Scientist: The target is a bacterial DUF2442 domain-containing protein. Its site mixes greasy helical side chains, an exposed strand edge and acidic loops. How does a nanobody cover the greasy parts without stranding the polar groups?

The target sequence is MKLHKVKEVSVLPGLRLSVQFANCTTKIYDTAPLIRCLPAFAALEDEVLFGSVEVNQGGDGTVWNDELDLPCDEL

The starting nanobody is QVQLVESGGGLAQAGGSLRLSCAASGRTSDIYIMAWFRQPPGKEREFVAAGSWRHGLEYYADSVKGRFTISRDNAKNTVYLQMNSLKPEDTAVYYCAALGLLLDETSNELVYWGQGTQVTVSS

The predicted pose of the binder on its target:
């Protein structure tokens, strides 16, 4: 069902995210390689945009805007 | 902890095709994205294409859209770059890269590179 949905996301220094799932598991995502290597994600070097991250509507990842999101799963 | 081996490079004529392969071994479960980069003679390395390991996401540089296609075979831990309608400006050393996003106790690196394979396109 929805056992491992994303519950909460927090910004950490160094373009990192702390993602808490509904089963109380937390994973640390280091997004810096993604942002530096893929042009589609380069806008996230802007601290204001990066800091605007939220859990997406379906709870299956995080989102910054209509163009930029990151799927997150427990697996 | 991840080793990448490229193959499939060589000499092609303009308008021709080549398929590059990148076989991953080692701790491949942590790979989020496999990507291709290239370094033309006398220029900086530039992004070519990327695809997600478990999701259906694909990204392409504008210069290769419609001509190059990335694909994967997860059973063989291998990604491919199908290069069609080749042009002399596609001449470069092509590098495979693996990008991970998750930090854990045993991983100190999130980007791994292959040694590269030469692609030469003559007019």
């Amino acid at each position: 069902m929805k056992l491992h949905k994303v519950k909460e996301v927090s910004v950490l220094p160094g373009l990192r995210l702390s993602v808490q799932f509904a089963n109380c598991t937390t994973k640390i995502y280091d997004t810096a390689p993604l942002i530096r290597c893929l042009p589609a994600f380069a806008a996230l070097e802007d601290e204001v945009l990066f800091g605007s991250v939220e859990v997406n509507q379906g709870g299956d990842g995080t989102v910054w805007n209509d163009e930029l999101d990151l799927p997150c799963d427990e697996l | 902890q991840v080793q990448l081996v490229e193959s499939g490079g060589g000499l092609a004529q303009a308008g021709g095709s080549l398929r590059l392969s990148c076989a991953a071994s080692g701790r491949t479960s942590d790979i989020y994205i496999m990507a291709w980069f290239r370094q033309p003679p006398g220029k900086e390395r530039e992004f070519v294409a990327a695809g997600s390991w478990r999701h259906g996401l694909e990204y392409y540089a504008d210069s290769v859209k419609g001509r190059f296609t990335i694909s994967r075979d997860n059973a063989k831990n291998t990604v491919y770059l199908q290069m069609n309608s080749l042009k002399p400006e596609d001449t470069a050393v092509y590098y495979c890269a693996a990008l991970g996003l998750l930090l854990d106790e045993t991983s100190n690196e999130l980007v791994y590179w292959g040694q590269g394979t030469q692609v030469t396109v003559s007019s």

Colleague: Each round tests substitutions on the template, the best design so far. The structures and binding effects are computed estimates that only experiments could confirm. Numbering is sequential along each chain, not by an antibody scheme.

Scientist: The binder's Leu57, in CDR2, has no steady target contact. Is the interaction likely to be reinforced by p.Leu57Arg?

Colleague: Yes, likely reinforced, so this becomes the template. Arginine forms a salt bridge with target Asp69 and meets Pro71. Its long, positive side chain plausibly suits this acidic stretch.

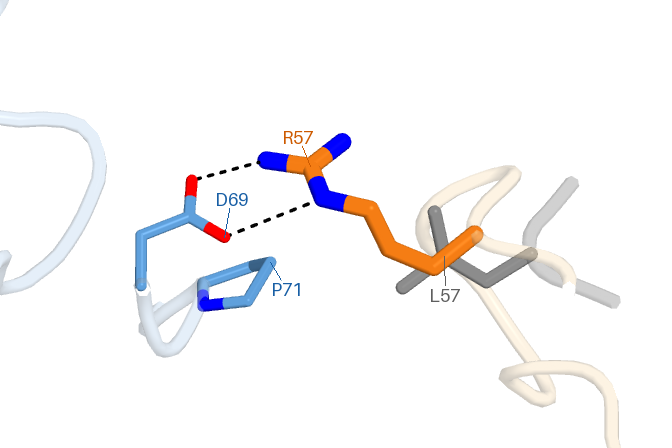
Here p.Leu57Arg appears beside target Asp69 and Pro71, with the old side chain gray, the new one orange and target residues blue. Each close-up shows one of several predicted models, with close polar atoms joined by dashes; the description keeps to bonds found in a majority of the models.

Scientist: Next come p.Tyr32Ile in CDR1, p.His55Tyr in CDR2 and p.Leu99Phe in CDR3. Tyr32 touches target Leu70 and hydrogen-bonds to Pro71's backbone, His55 touches Pro71, and Leu99 touches Cys37. Hypothetically, would binding be worse or better?

Colleague: Better, by prediction, and all three carry forward. Ile32 meets target Tyr29 and Leu70, Tyr55 hydrogen-bonds to Asp60, and Phe99 spans Leu34, Cys37 and Leu38. Broader nonpolar coverage may help, but no single substitution can take the credit.

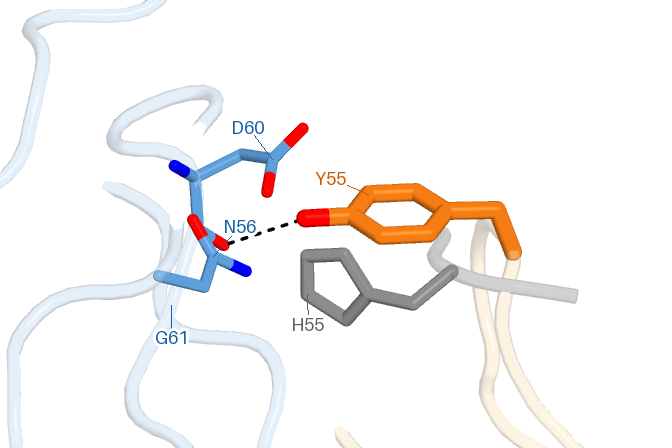
With the old binder laid onto the new pose, p.His55Tyr is shown near target Asn56, Asp60 and Gly61.

Scientist: Ser52 in CDR2 grazes target Pro71, Phe99 covers that helical patch, and Val111 in CDR3 touches Pro33. What is the expected outcome of p.Ser52Val, p.Phe99Met and p.Val111Leu together?

Colleague: Probably diminished binding, so the template stays. Val52 meets target Pro71 more fully, but Met99 loses Leu34, and Leu111 trades Pro33 for faint contact with Arg36 and Cys37. Thinner helix coverage may be the cost.

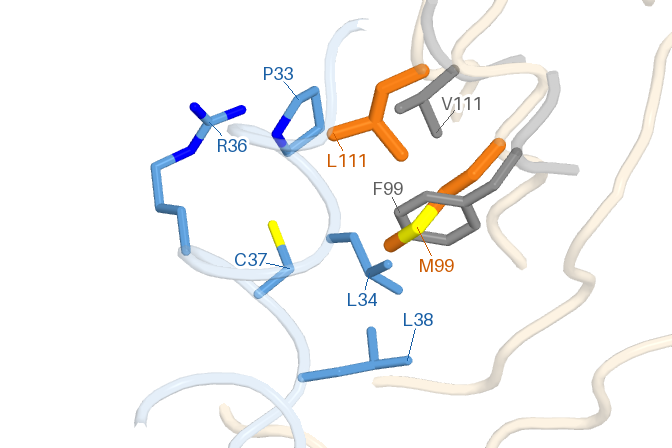
This view shows p.Phe99Met and p.Val111Leu by target Pro33, Leu34, Arg36, Cys37 and Leu38.

Scientist: Ala50 in CDR2 rests against target Leu38. Does p.Ala50Val give better affinity than the template has?

Colleague: No, poorer predicted affinity. Valine still touches Leu38, but the binder's Tyr59 loses target Phe41, suggesting that extra bulk disturbs a neighbor.

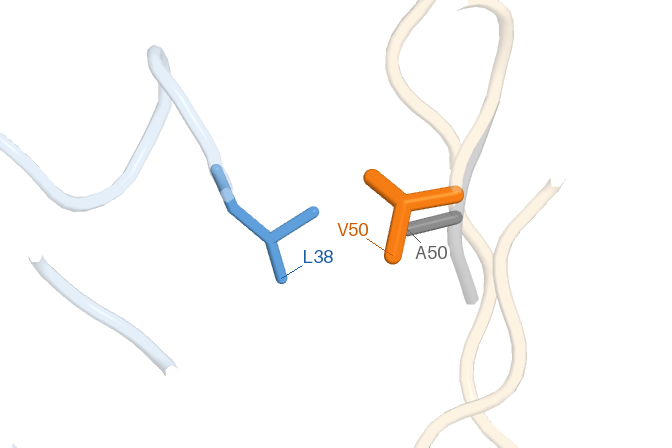
The p.Ala50Val substitution is drawn beside target Leu38.

Scientist: The binder's Ile32 touches target Tyr29 and Leu70. Is p.Ile32Ser likely to reinforce the interaction?

Colleague: Yes, likely reinforced, and the template adopts it. Serine hydrogen-bonds to target Pro71's backbone, while binder Ile33 gains Leu70 and Pro71, and binder Ser29 reaches Leu75. Tyrosine made that bond too, so serine's advantage may be its smallness, letting CDR1 settle closer.

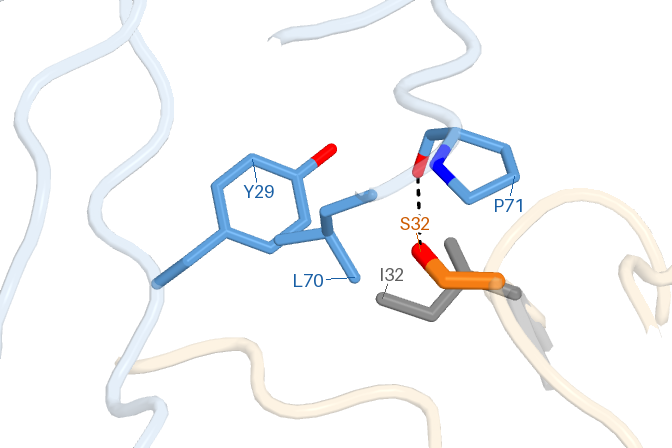
Target Tyr29, Leu70 and Pro71 accompany p.Ile32Ser.

Scientist: Tyr59 in CDR2 contacts target Ala40 and Phe41 and hydrogen-bonds to Glu67's backbone. Would p.Tyr59Asn make binding worse or better?

Colleague: Far worse, as modelled. Asparagine only brushes Ala40, apparently too short and polar to replace either the ring or its hydroxyl.

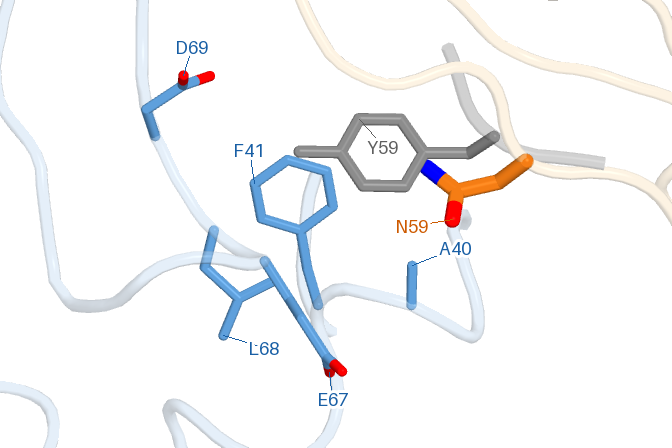
Here p.Tyr59Asn is shown with target Ala40, Phe41 and Glu67.

Scientist: And what is expected of p.Tyr59Leu, replacing that same tyrosine?

Colleague: Probably diminished binding, though less severely. Leucine keeps target Ala40 and Phe41 but cannot hydrogen-bond to Glu67. The two rounds suggest that both of tyrosine's roles matter.

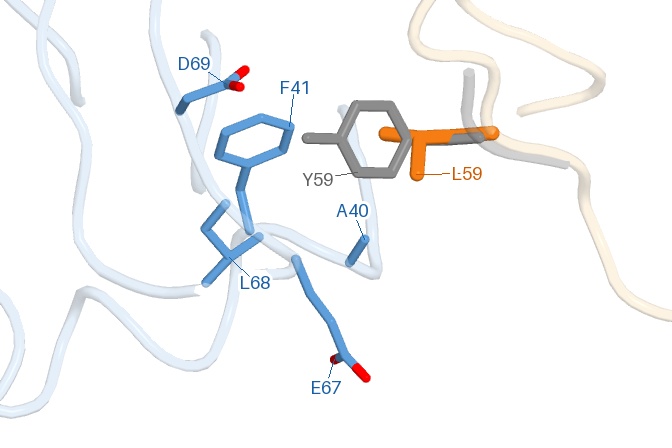
The p.Tyr59Leu substitution appears near target Ala40, Phe41 and Glu67.

Scientist: Ala50 touches target Leu38. Arg57 pairs with Asp69, touches Glu67 and hydrogen-bonds to Asp66's backbone. Leu103 in CDR3 touches Ile28 and Asp30, with a backbone hydrogen bond to Ile28. Do p.Ala50Met, p.Arg57Ile and p.Leu103Ser together give better affinity?

Colleague: No, far poorer predicted affinity. Met50 adds target Phe41 and Ser103 keeps the backbone bond, but Ile57 merely skims Glu67 and Asp69. Losing arginine's polar bonds is a plausible cause, though crowding at 50 could contribute.

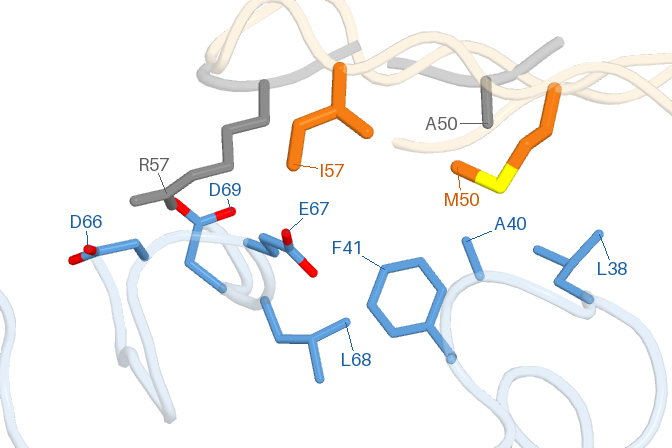
This view shows p.Arg57Ile and p.Ala50Met with target Leu38, Phe41, Asp66, Glu67 and Asp69.

Scientist: Leu102 in CDR3 lies against target Lys27 and Tyr29. Is the interaction likely to be reinforced by p.Leu102Glu?

Colleague: No, likely undermined. Glutamate touches Lys27 without forming a salt bridge and loses Tyr29. This spot seems to prefer nonpolar surface to an opposite charge.

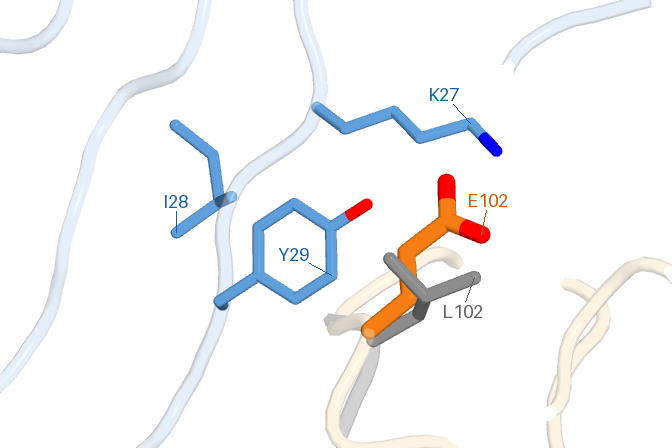
Target Lys27, Ile28 and Tyr29 are drawn with p.Leu102Glu.

Scientist: In the current template, Phe99 covers target Pro33, Leu34, Cys37 and Leu38. Hypothetically, is p.Phe99Gly worse or better for binding?

Colleague: Far worse in the prediction, which yields no reliable bound arrangement. Removing the ring presumably leaves a hollow over the helical patch and loosens CDR3.

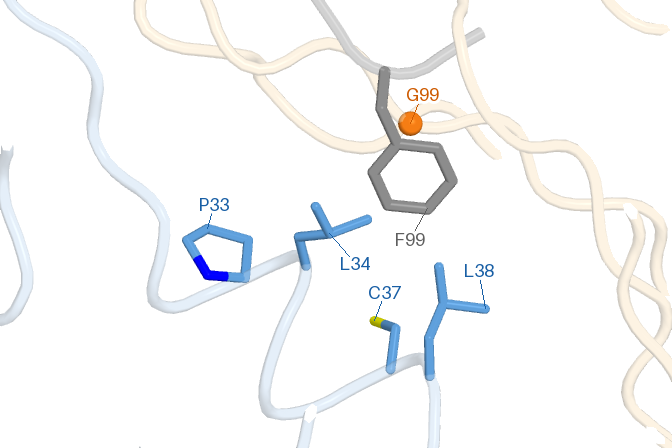
Here p.Phe99Gly is shown by target Pro33, Leu34, Cys37 and Leu38.

Scientist: Ala50 again meets target Leu38; Tyr59 meets Ala40, Phe41 and Glu67; Leu103 meets Ile28 and Asp30. What is expected of p.Ala50Asn, p.Tyr59Leu and p.Leu103Pro combined?

Colleague: Probably greatly diminished binding. Asn50 puts a polar group against target Leu38, and Leu59 shifts to Pro39 and Ala40. Pro103, lacking an amide hydrogen, loses the backbone bond and hardly reaches Ile28. Leu59 was already unfavorable alone, and the other two may add to that.

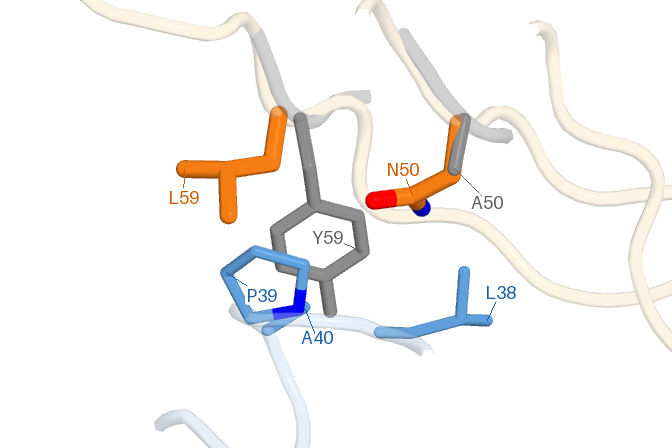
With the old binder laid onto the new pose, p.Tyr59Leu and p.Ala50Asn appear by target Leu38, Pro39 and Ala40.

Scientist: Leu101 in CDR3 touches target Pro33 and Leu34 and makes a backbone hydrogen bond with Asp30. Does p.Leu101Ile give better affinity?

Colleague: No, far poorer computed affinity. Isoleucine keeps those contacts and even adds target Tyr29 and Leu70, but binder Ser32 and Ile33 both lose Pro71. Branching next to the backbone may disturb the fit of neighboring CDR1.

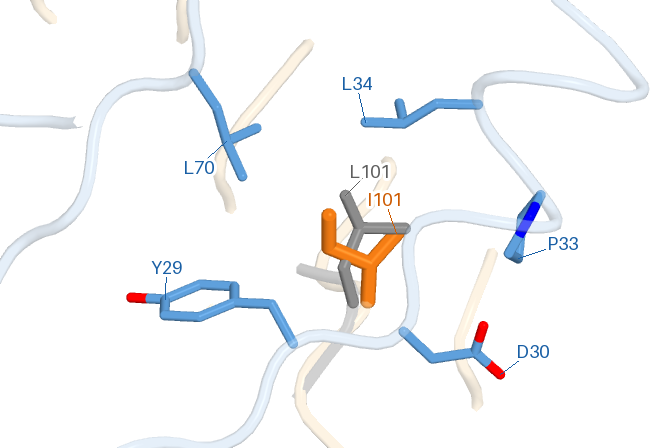
The p.Leu101Ile substitution is drawn among target Tyr29, Asp30, Pro33, Leu34 and Leu70.

Scientist: Back to Leu102, against target Lys27 and Tyr29. Is p.Leu102Phe likely to reinforce the interaction?

Colleague: No, likely left about as is, so leucine stays. The ring keeps both contacts, consistent with a preference for nonpolar surface. Binder Leu103 loses its hold on target Ile28, perhaps offset by new contacts elsewhere.

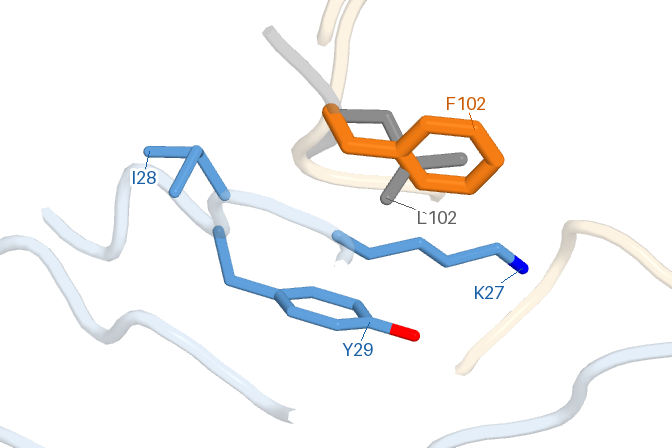
This view shows p.Leu102Phe with target Lys27, Ile28 and Tyr29.

Scientist: Ile31 in CDR1 has no steady target contact. Would p.Ile31His make binding worse or better?

Colleague: Far worse, by prediction. Histidine touches target Pro71 and hydrogen-bonds to Asp73, while binder Ile33 loses Leu70 and Arg54 loses Leu3. The pose may shift unfavorably, but the contacts don't explain so large a drop.

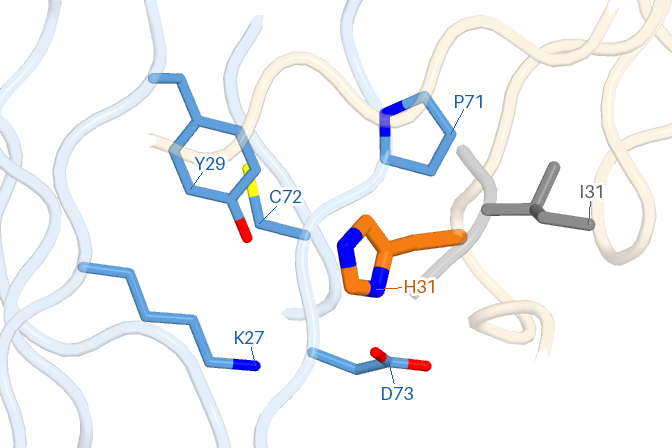
With the old binder laid onto the new pose, p.Ile31His is shown near target Pro71, Cys72 and Asp73.

Scientist: Leu103 touches target Ile28 and Asp30 and bonds to Ile28's backbone. What is the expected outcome of p.Leu103Ser alone?

Colleague: Probably unchanged binding, and the template stands. Serine keeps the backbone bond, and binder Asp104 adds its own hydrogen bond to target Ile28. The leucine side chain seems dispensable, which points toward positions 50 and 57 in the earlier trio containing Ser103.

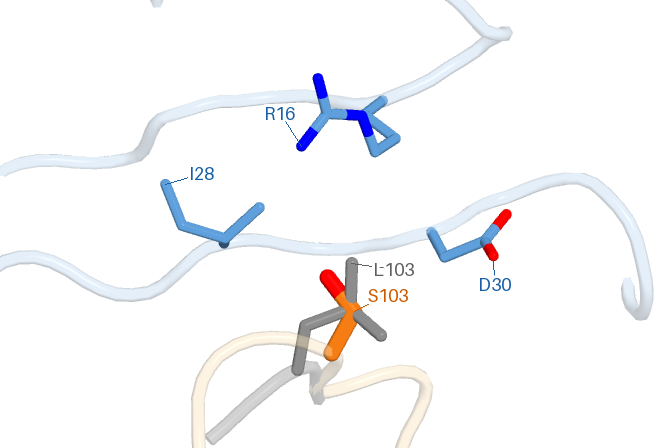
Target Arg16, Ile28 and Asp30 accompany p.Leu103Ser.

Scientist: Returning to Leu101, with its target Asp30, Pro33 and Leu34 contacts, does p.Leu101Thr give better affinity?

Colleague: No, far poorer predicted affinity. Threonine keeps the backbone bond and target Leu34 and gains Tyr29, but loses Pro33. Binder Ser32 again loses its hydrogen bond. Threonine shares isoleucine's branching, so shape may be the common problem.

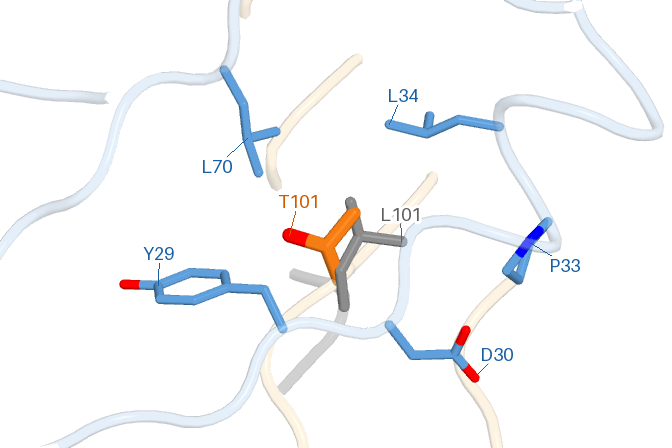
Here p.Leu101Thr appears among target Tyr29, Asp30, Pro33, Leu34 and Leu70.

Scientist: Ser32 bonds to target Pro71's backbone, Ser52 touches Pro71, and Arg57 engages Asp66, Glu67 and Asp69. Are p.Ser32Tyr, p.Ser52Trp and p.Arg57His together likely to reinforce the interaction?

Colleague: No, likely badly undermined. Tyr32 hydrogen-bonds to target Tyr29 instead, Trp52 spans Phe41, Leu70 and Pro71, and His57 scarcely reaches Asp69. Binder Ile33 loses Leu70 and Pro71. Crowding and the lost salt bridge could both contribute.

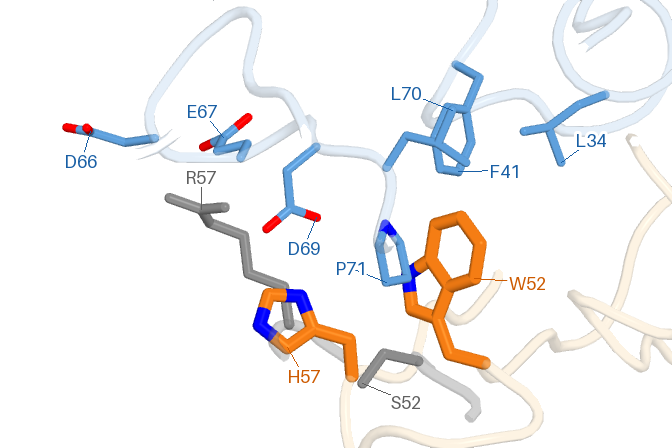
This view shows p.Arg57His and p.Ser52Trp with target Phe41, Asp66, Glu67, Asp69, Leu70 and Pro71.

Scientist: Which design comes out best overall?

Colleague: The template from round five, carrying p.Tyr32Ser, p.His55Tyr, p.Leu57Arg and p.Leu99Phe. It is predicted to bind far better than the start, with a confidently modelled interface, although Tyr55 keeps no steady target contact.

Its sequence is QVQLVESGGGLAQAGGSLRLSCAASGRTSDISIMAWFRQPPGKEREFVAAGSWRYGREYYADSVKGRFTISRDNAKNTVYLQMNSLKPEDTAVYYCAAFGLLLDETSNELVYWGQGTQVTVSS

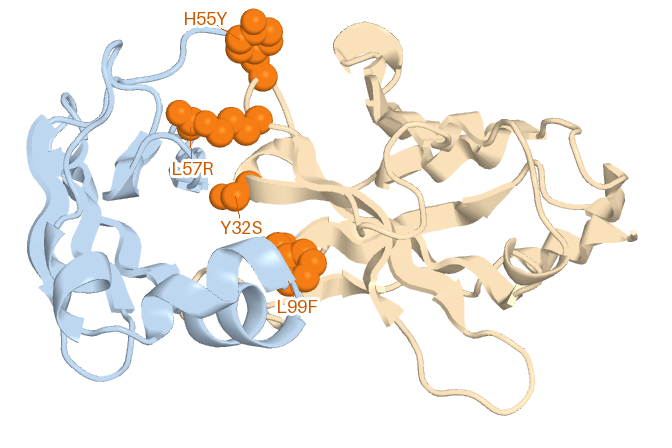
The whole final complex shows the target pale blue, the binder pale orange and side chains differing from the start as orange spheres.

Scientist: So what does this target want from a binder?

Colleague: The predictions favor nonpolar cover for the target's Pro33 to Leu38 patch, centered on binder Phe99 and Leu101 and supported by framework Phe37 and Phe47. Binder positions 101 and 103 meet the target's strand through backbone bonds, with leucine or phenylalanine at 102 against Lys27 and Tyr29. At the acidic stretch, binder Arg57 and Arg54 pair with target Asp69 and Asp73, while binder Tyr59 links target Ala40 and Phe41 to Glu67's backbone. Small side chains suit binder positions 32 and 50, and 103 tolerates serine.

They disfavor glycine at binder position 99, isoleucine or threonine at 101, glutamate at 102, histidine at 31 and shorter replacements for Tyr59. Extra contacts at one position seem worth little when they unsettle those of its neighbors.